Client: The site I want a nanobody to recognize, on a globin-like protein from Comamonadaceae, mixes hydrophobic helix surfaces with charged side chains and exposed backbone. What chemistry suits that combination?

The target sequence is: MDTTAKRPLDADSITALVYGFYADVRADAQLGPLFDRAIGAHWDAHLARMVDFWSTVALGARSFKGDVFGKHMAVQGVEPGHFAIWLRLWGQRTDALFEPEVARELQQAAQGIARNLFRGYFG

The starting nanobody is: QLQLVESGGGLVQAGGSLRLSCTASGFSATMGWFRQGPGKEREFVASITKPKRKTYYADSVKGRFTISRDNAKNTLYLQMNSLKSEDTAVYYCATSLSLRYRGILPEEYDYWGKGTRVTVSS

Structure prediction before any mutation:
């Protein structure tokens, strides 16, 4: 199987994106400790909620309910530089999985999410 | 919990103008305005998508109203010109999490504001 082939945007590719992205986040020297501390023993639930969130955003699945932004506002130790790392990791995964048009769409959505969170943390 | 806060409503003479604002507390993909006049069903006014900012308007407001958004401020605007008595309504801001919707149908929206009242006097 060609492992460099781009994937169509669907439920399976969103799941792959979310799982791969958060594996990258957990492996990152700065983001990993931050997310592990915030999420603790609840990684499975977090990943399921993020799959639901991105399925809603990208596919119109309407499976997501809740407040991603409020939960992030409770996380301590967030610094402005963390958003740049987060966006870089998202960019790398979306570029690897999807054709450029889809990747750019997902990246622009993530930039909007990051901008809202940044405003909540730093004003 | 995502919140939407409308402002800018008020009393204005026919032929006048108002600018409505709506600030969202979280991520918003498609955003839109709806209105409900006295004794009427809630109806679509305008919507704007993300990221391409494609706009859609009800026929009754086309050419008079302009929808826009400021993504840095997470704020939606509705510039209402050449107002008529028929524009009297409570105006509601709405937002969708999905990139897929045009925002013409109310069921496409996940969050709704409490509304701001616009009264157009003769």
């Amino acid at each position: 199987m060609d492992t460099t082939a781009k994937r169509p945007l669907d439920a399976d590719s969103i799941t792959a994106l979310v799982y791969g992205f958060y594996a990258d986040v957990r492996a990152d020297a700065q983001l990993g400790p931050l997310f592990d501390r915030a999420i603790g023993a609840h990684w499975d639930a977090h990943l399921a909620r993020m799959v639901d969130f991105w399925s809603t955003v990208a596919l119109g699945a309407r499976s997501f309910k809740g407040d991603v932004f409020g939960k992030h506002m409770a996380v301590q130790g967030v610094e402005p530089g963390h958003f740049a790392i987060w966006l870089r990791l998202w960019g790398q995964r979306t570029d690897a999985l999807f054709e450029p048009e889809v990747a750019r769409e997902l990246q622009q959505a993530a930039q909007g999410i990051a901008r809202n969170l940044f405003r909540g943390y730093f004003g | 919990q995502l919140q939407l806060v409308e402002s800018g409503g008020g009393l204005v003479q026919a032929g006048g103008s108002l600018r409505l604002s709506c600030t969202a507390s979280g991520f918003s993909a498609t955003m839109g305005w709806f209105r409900q006049g006295p004794g009427k069903e809630r109806e679509f006014v305008a919507s704007i998508t993300k990221p391409k900012r494609k706009t859609y308007y009800a026929d009754s407001v086309k050419g008079r109203f302009t929808i826009s958004r400021d993504n840095a401020k997470n704020t939606l605007y509705l510039q209402m010109n050449s107002l008529k008595s028929e524009d009297t309504a409570v105006y509601y801001c709405a937002t969708s999490l999905s990139l897929r919707y045009r925002g013409i149908l109310p069921e496409e929206y996940d969050y709704w504001g409490k509304g701001t009242r616009v009264t157009v006097s003769s």

Consultant: All structures and binding effects here are computed, with nothing measured experimentally. Numbering runs sequentially along each chain, without an antibody scheme. Each edit is compared with the reference, the best design so far.

Client: The first round is K50L. Binder K50 sits near the target's R115, another positive charge. Which way does binding move?

Consultant: Predicted binding improves, and K50L joins the reference. The leucine makes no steady contact, so relief of charge repulsion is the likely reason. Elsewhere, binder F27 gains packing against target G112, while binder G26 loses a backbone hydrogen bond to target N116.

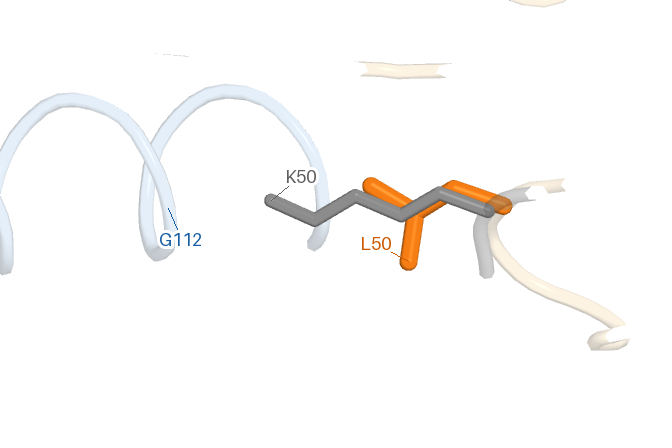
K50L is shown with target G112, with the old side chain gray, the new one orange and the target blue. The close-ups each come from a single predicted structure, whose polar contacts are dashed; the text goes by what most predictions agree on, which may be fewer bonds.

Client: Binder L99 lies against target V57 and E105, and its backbone hydrogen-bonds to that of V57. Does L99F hold on as well?

Consultant: No, it is predicted to hold far less well, and no reliable bound arrangement emerges. The ring may be too bulky to let the two backbones pair.

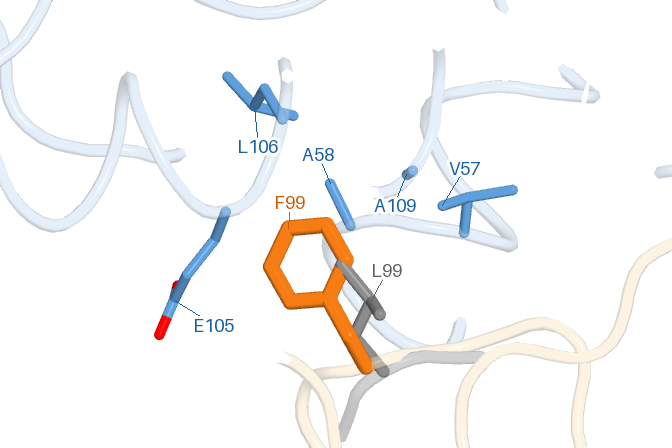
L99F is shown with target V57, A58, E105, L106 and A109.

Client: What does G26K/Y109P do? Binder G26 only grazes target N116, and binder Y109 has no lasting contact.

Consultant: It severely impairs predicted binding, leaving the nanobody's placement uncertain. Proline could distort the base of the long binding loop, or lysine could be unwelcome at 26, but the two effects cannot be separated.

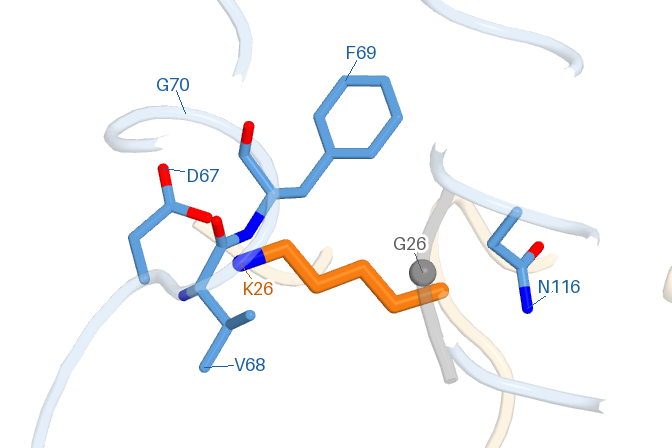
G26K is overlaid on the earlier design's pose, near target D67, F69 and N116.

Client: Binder F27 nestles among target V57, A109, G112 and I113, while binder S98 hydrogen-bonds to the backbone of target T56. Where does F27M/S98T take binding?

Consultant: Sharply downward in the prediction, with no dependable pose to inspect. Methionine may cover the hydrophobic patch poorly, and threonine may crowd the loop. This round alone cannot assign the blame.

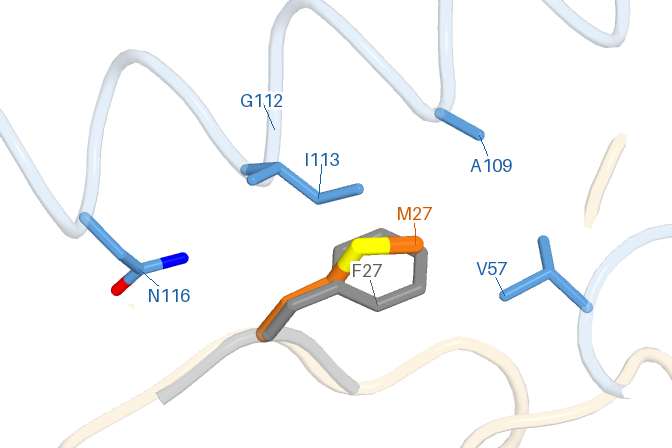
F27M is overlaid on the earlier design's pose, with target V57, A109, G112 and I113.

Client: Does F27G, changing only the residue on that patch, keep its grip?

Consultant: No, the modelled grip is far weaker and the complex is poorly defined. Glycine removes the whole side chain, which suggests that burying the ring against these helices anchors the binder.

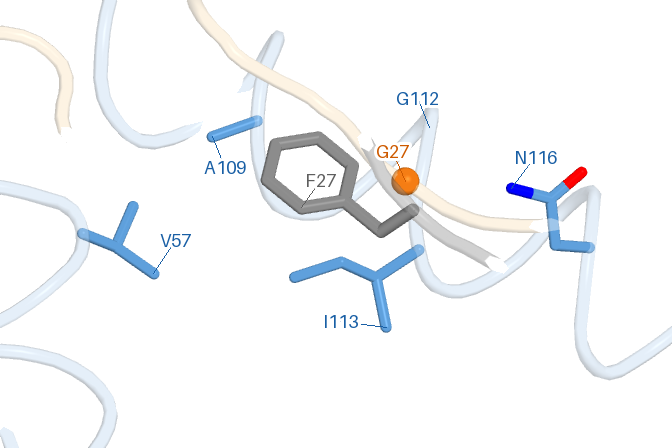
F27G is shown with target V57, A109, G112 and I113.

Client: What does G26Y do, at the glycine that brushes target N116?

Consultant: It leaves predicted binding about unchanged, so the reference keeps glycine. Tyrosine meets target F69 and restores the backbone hydrogen bond to N116. However, hydrogen bonds from binder Q1 to target D67 and binder N74 to target N116 disappear, so gains and losses may cancel.

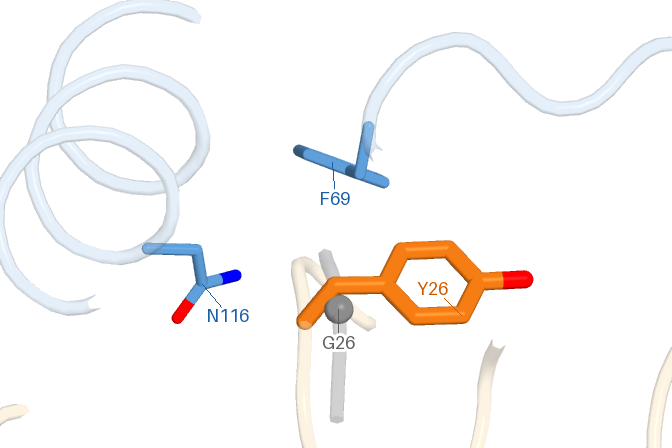
G26Y is shown with target F69 and N116.

Client: Binder D110 forms a salt bridge with target R62 in the starting design, but has no steady partner in the reference. Does D110N shift binding either way?

Consultant: There is no appreciable computed change, and the edit is not kept. Asparagine finds no steady partner either, so this charge seems dispensable.

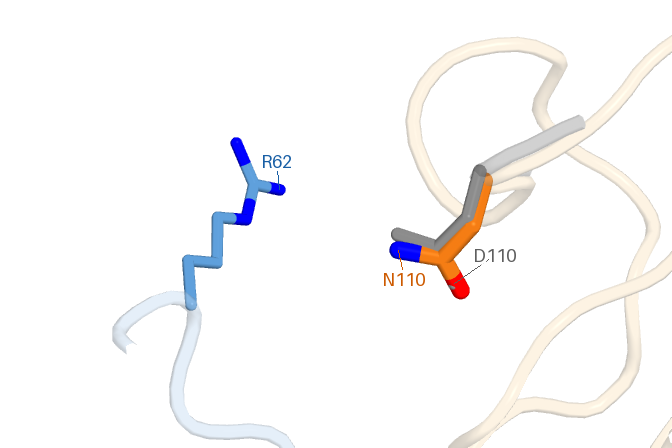
D110N is shown with target R62.

Client: Binder L97 rests on target T56, and binder Y101 hydrogen-bonds to the backbone of target G60. Does L97W/Y101V hold on as well as the reference?

Consultant: No, its expected hold is much poorer, and it cannot be placed reliably. Tryptophan may overfill the space, and valine's side chain cannot hydrogen-bond. Either or both could matter.

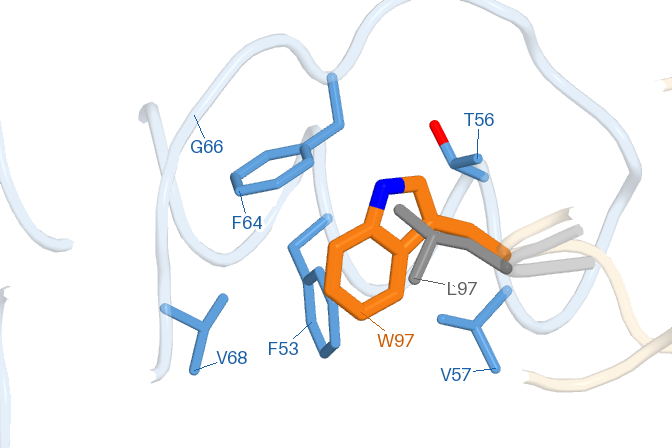
L97W is shown with target F53, T56, V57 and F64.

Client: Binder R100 lies along target A58 and L59, hydrogen-bonds to the A58 backbone and forms a salt bridge with E105. What does R100L/Y101Q do, also replacing the tyrosine that reaches target G60?

Consultant: It greatly impairs modelled binding, with no convincing complex. Leucine cannot make arginine's polar contacts, and glutamine may fall short of G60, though neither edit is isolated here.

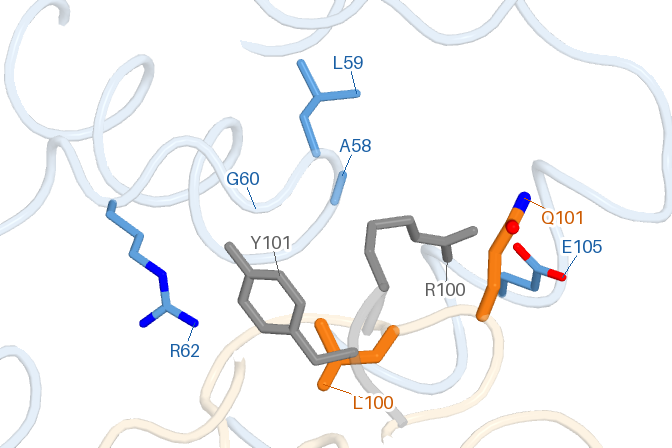
R100L/Y101Q is shown with target A58, L59, G60, R62 and E105.

Client: And which direction for R100W alone, replacing that same partner of target A58, L59 and E105?

Consultant: Predicted binding deteriorates steeply, and the pose is unresolved. A broad ring apparently cannot substitute for a flexible chain that both packs and brings a positive charge to E105.

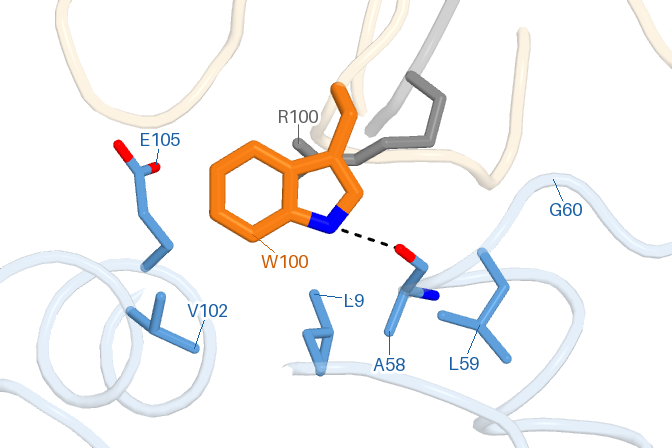
R100W is shown with target L9, A58, L59 and E105.

Client: Binder P51 sits against target E105 and Q108. Does P51I hold on as well?

Consultant: Yes, and far better in the prediction, so the reference becomes K50L/P51I. Isoleucine touches the same residues, so the contacts alone do not explain the gain. It may cover the carbon portions of those side chains better, or removing proline may relax the backbone.

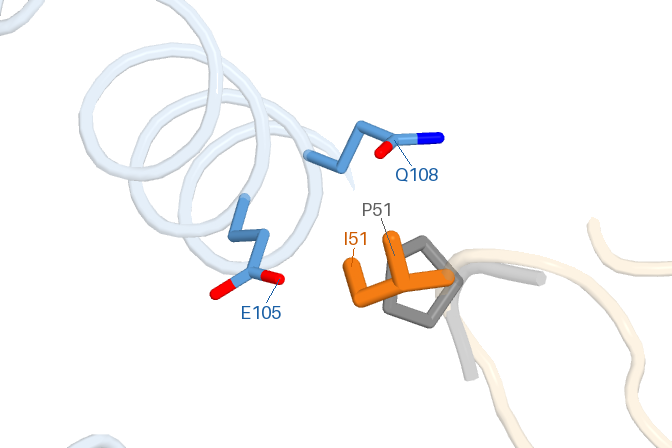
P51I is shown with target E105 and Q108.

Client: What does S98T do by itself, at the serine bonded to the backbone of target T56?

Consultant: It strongly impairs predicted binding. Threonine keeps that bond and adds contact with target G60, but binder R100 loses its packing against target L59, and binder Y101 its bond to G60. The extra methyl probably displaces its neighbors. This could also account for the F27M/S98T result, leaving methionine's effect unknown.

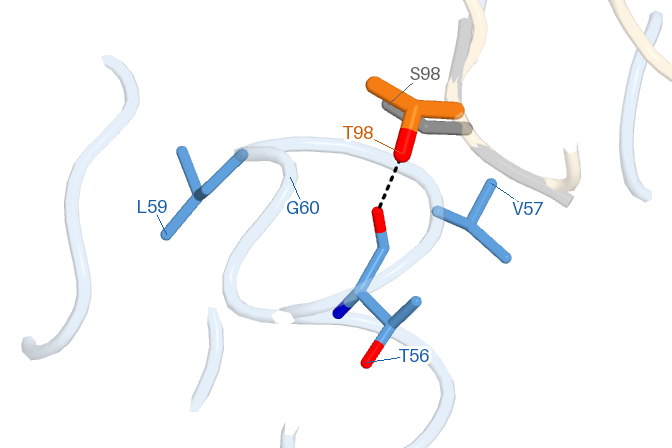
S98T is shown with target T56, V57, L59 and G60.

Client: Binder G26 still just skims target N116, and binder I104 has no stable contact. Which way does G26V/I104R move binding?

Consultant: Computed binding improves, and both edits enter the reference. Valine also only skims N116, and arginine finds no steady partner. The contacts do not explain the gain, and neither edit can take sole credit.

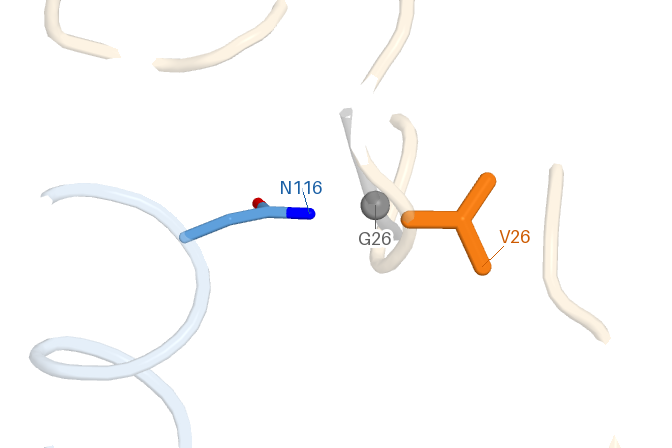
G26V is shown with target N116.

Client: Binder L97 now packs against target T56 and F64. Does L97Q keep the same hold?

Consultant: No, the predicted hold is far weaker. Glutamine makes only glancing contact with target F53, T56, V57 and F64. Its polar amide probably suits this largely hydrophobic corner poorly.

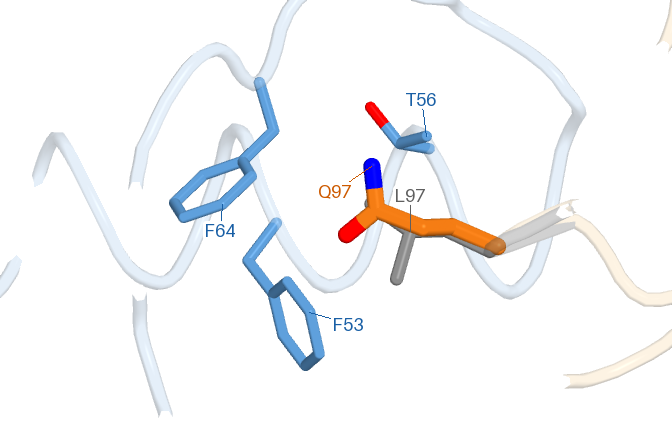
L97Q is shown with target F53, T56 and F64.

Client: Binder L99 pairs backbones with target V57 and packs against V57 and A109. Binder Y101 lies on target G60 and hydrogen-bonds to its backbone and to R62. What does L99Q/Y101K do?

Consultant: It badly impairs expected binding, and no trustworthy pose remains. Glutamine may sacrifice hydrophobic packing, while lysine may be repelled by R62, but their shares are unknown.

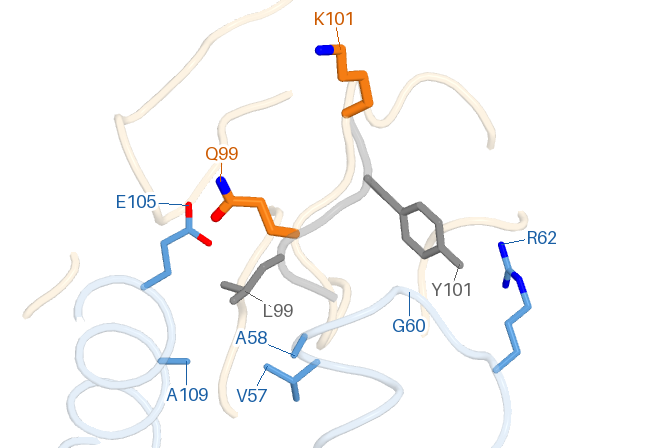
L99Q/Y101K is overlaid on the earlier design's pose, with target V57, G60, R62 and A109.

Client: Binder K52 forms a salt bridge with target E101. In which direction does K52L send binding?

Consultant: Predicted binding deteriorates greatly, so lysine stays. Leucine has no steady contact, and binder L99 loses its packing against target A109. The lost salt bridge is the likely cause. Compare K50L, where the same substitution removes a lysine facing a like charge.

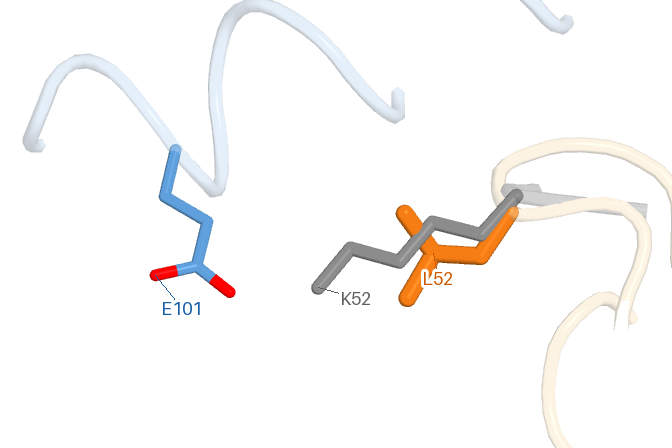
K52L is shown with target E101.

Client: Binder E107 hydrogen-bonds through its backbone to target R62. Does E107D hold on as well?

Consultant: Yes, about as well in the prediction, and the reference stands. Aspartate keeps the bond, presumably because a backbone contact depends little on side-chain length.

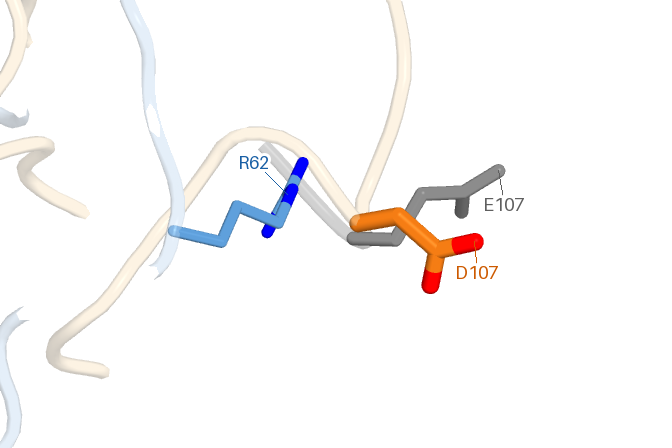
E107D is shown with target R62.

Client: Which design comes out best overall?

Consultant: G26V/K50L/P51I/I104R, with a confidently modelled interface and far better predicted binding than the start.

Its sequence is: QLQLVESGGGLVQAGGSLRLSCTASVFSATMGWFRQGPGKEREFVASITLIKRKTYYADSVKGRFTISRDNAKNTLYLQMNSLKSEDTAVYYCATSLSLRYRGRLPEEYDYWGKGTRVTVSS

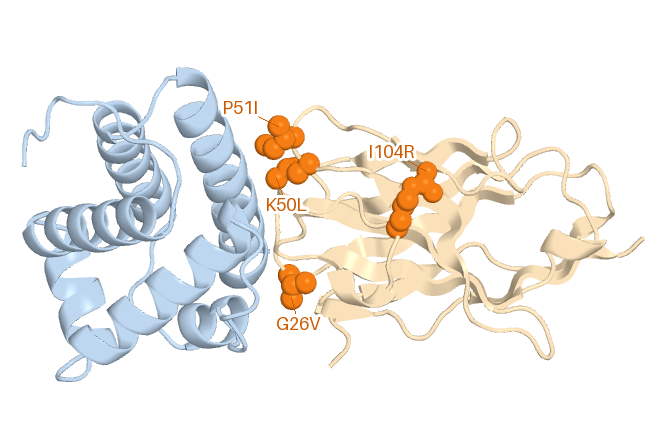
The final complex shows the target in pale blue and the binder in pale orange, with side chains changed from the start as orange spheres.

Client: So what does this target want from a binder?

Consultant: The predictions favor an interface carried by binder F27 and the loop from L97 to Y101. At 27, they favor phenylalanine over the target's V57, A109, G112 and I113. In the loop, they favor leucines at 97 and 99 for hydrophobic packing, a small serine at 98 for the target's T56 backbone, and arginine at 100 for its A58 backbone and E105. Tyrosine at 101 reaches target G60 and R62, though it is never edited alone.

Nearby, they favor isoleucine at binder position 51 and charges matched to their neighbors: neutral at 50 beside target R115, positive at 52 beside target E101. Binder V26 and R104 are supported only as a pair, while 107 and 110 tolerate conservative edits.

They argue against stripping the side chain from 27, making 97 polar, branching at 98, enlarging 99 to an aromatic ring, or trading the salt bridges at 52 and 100 for hydrophobic side chains.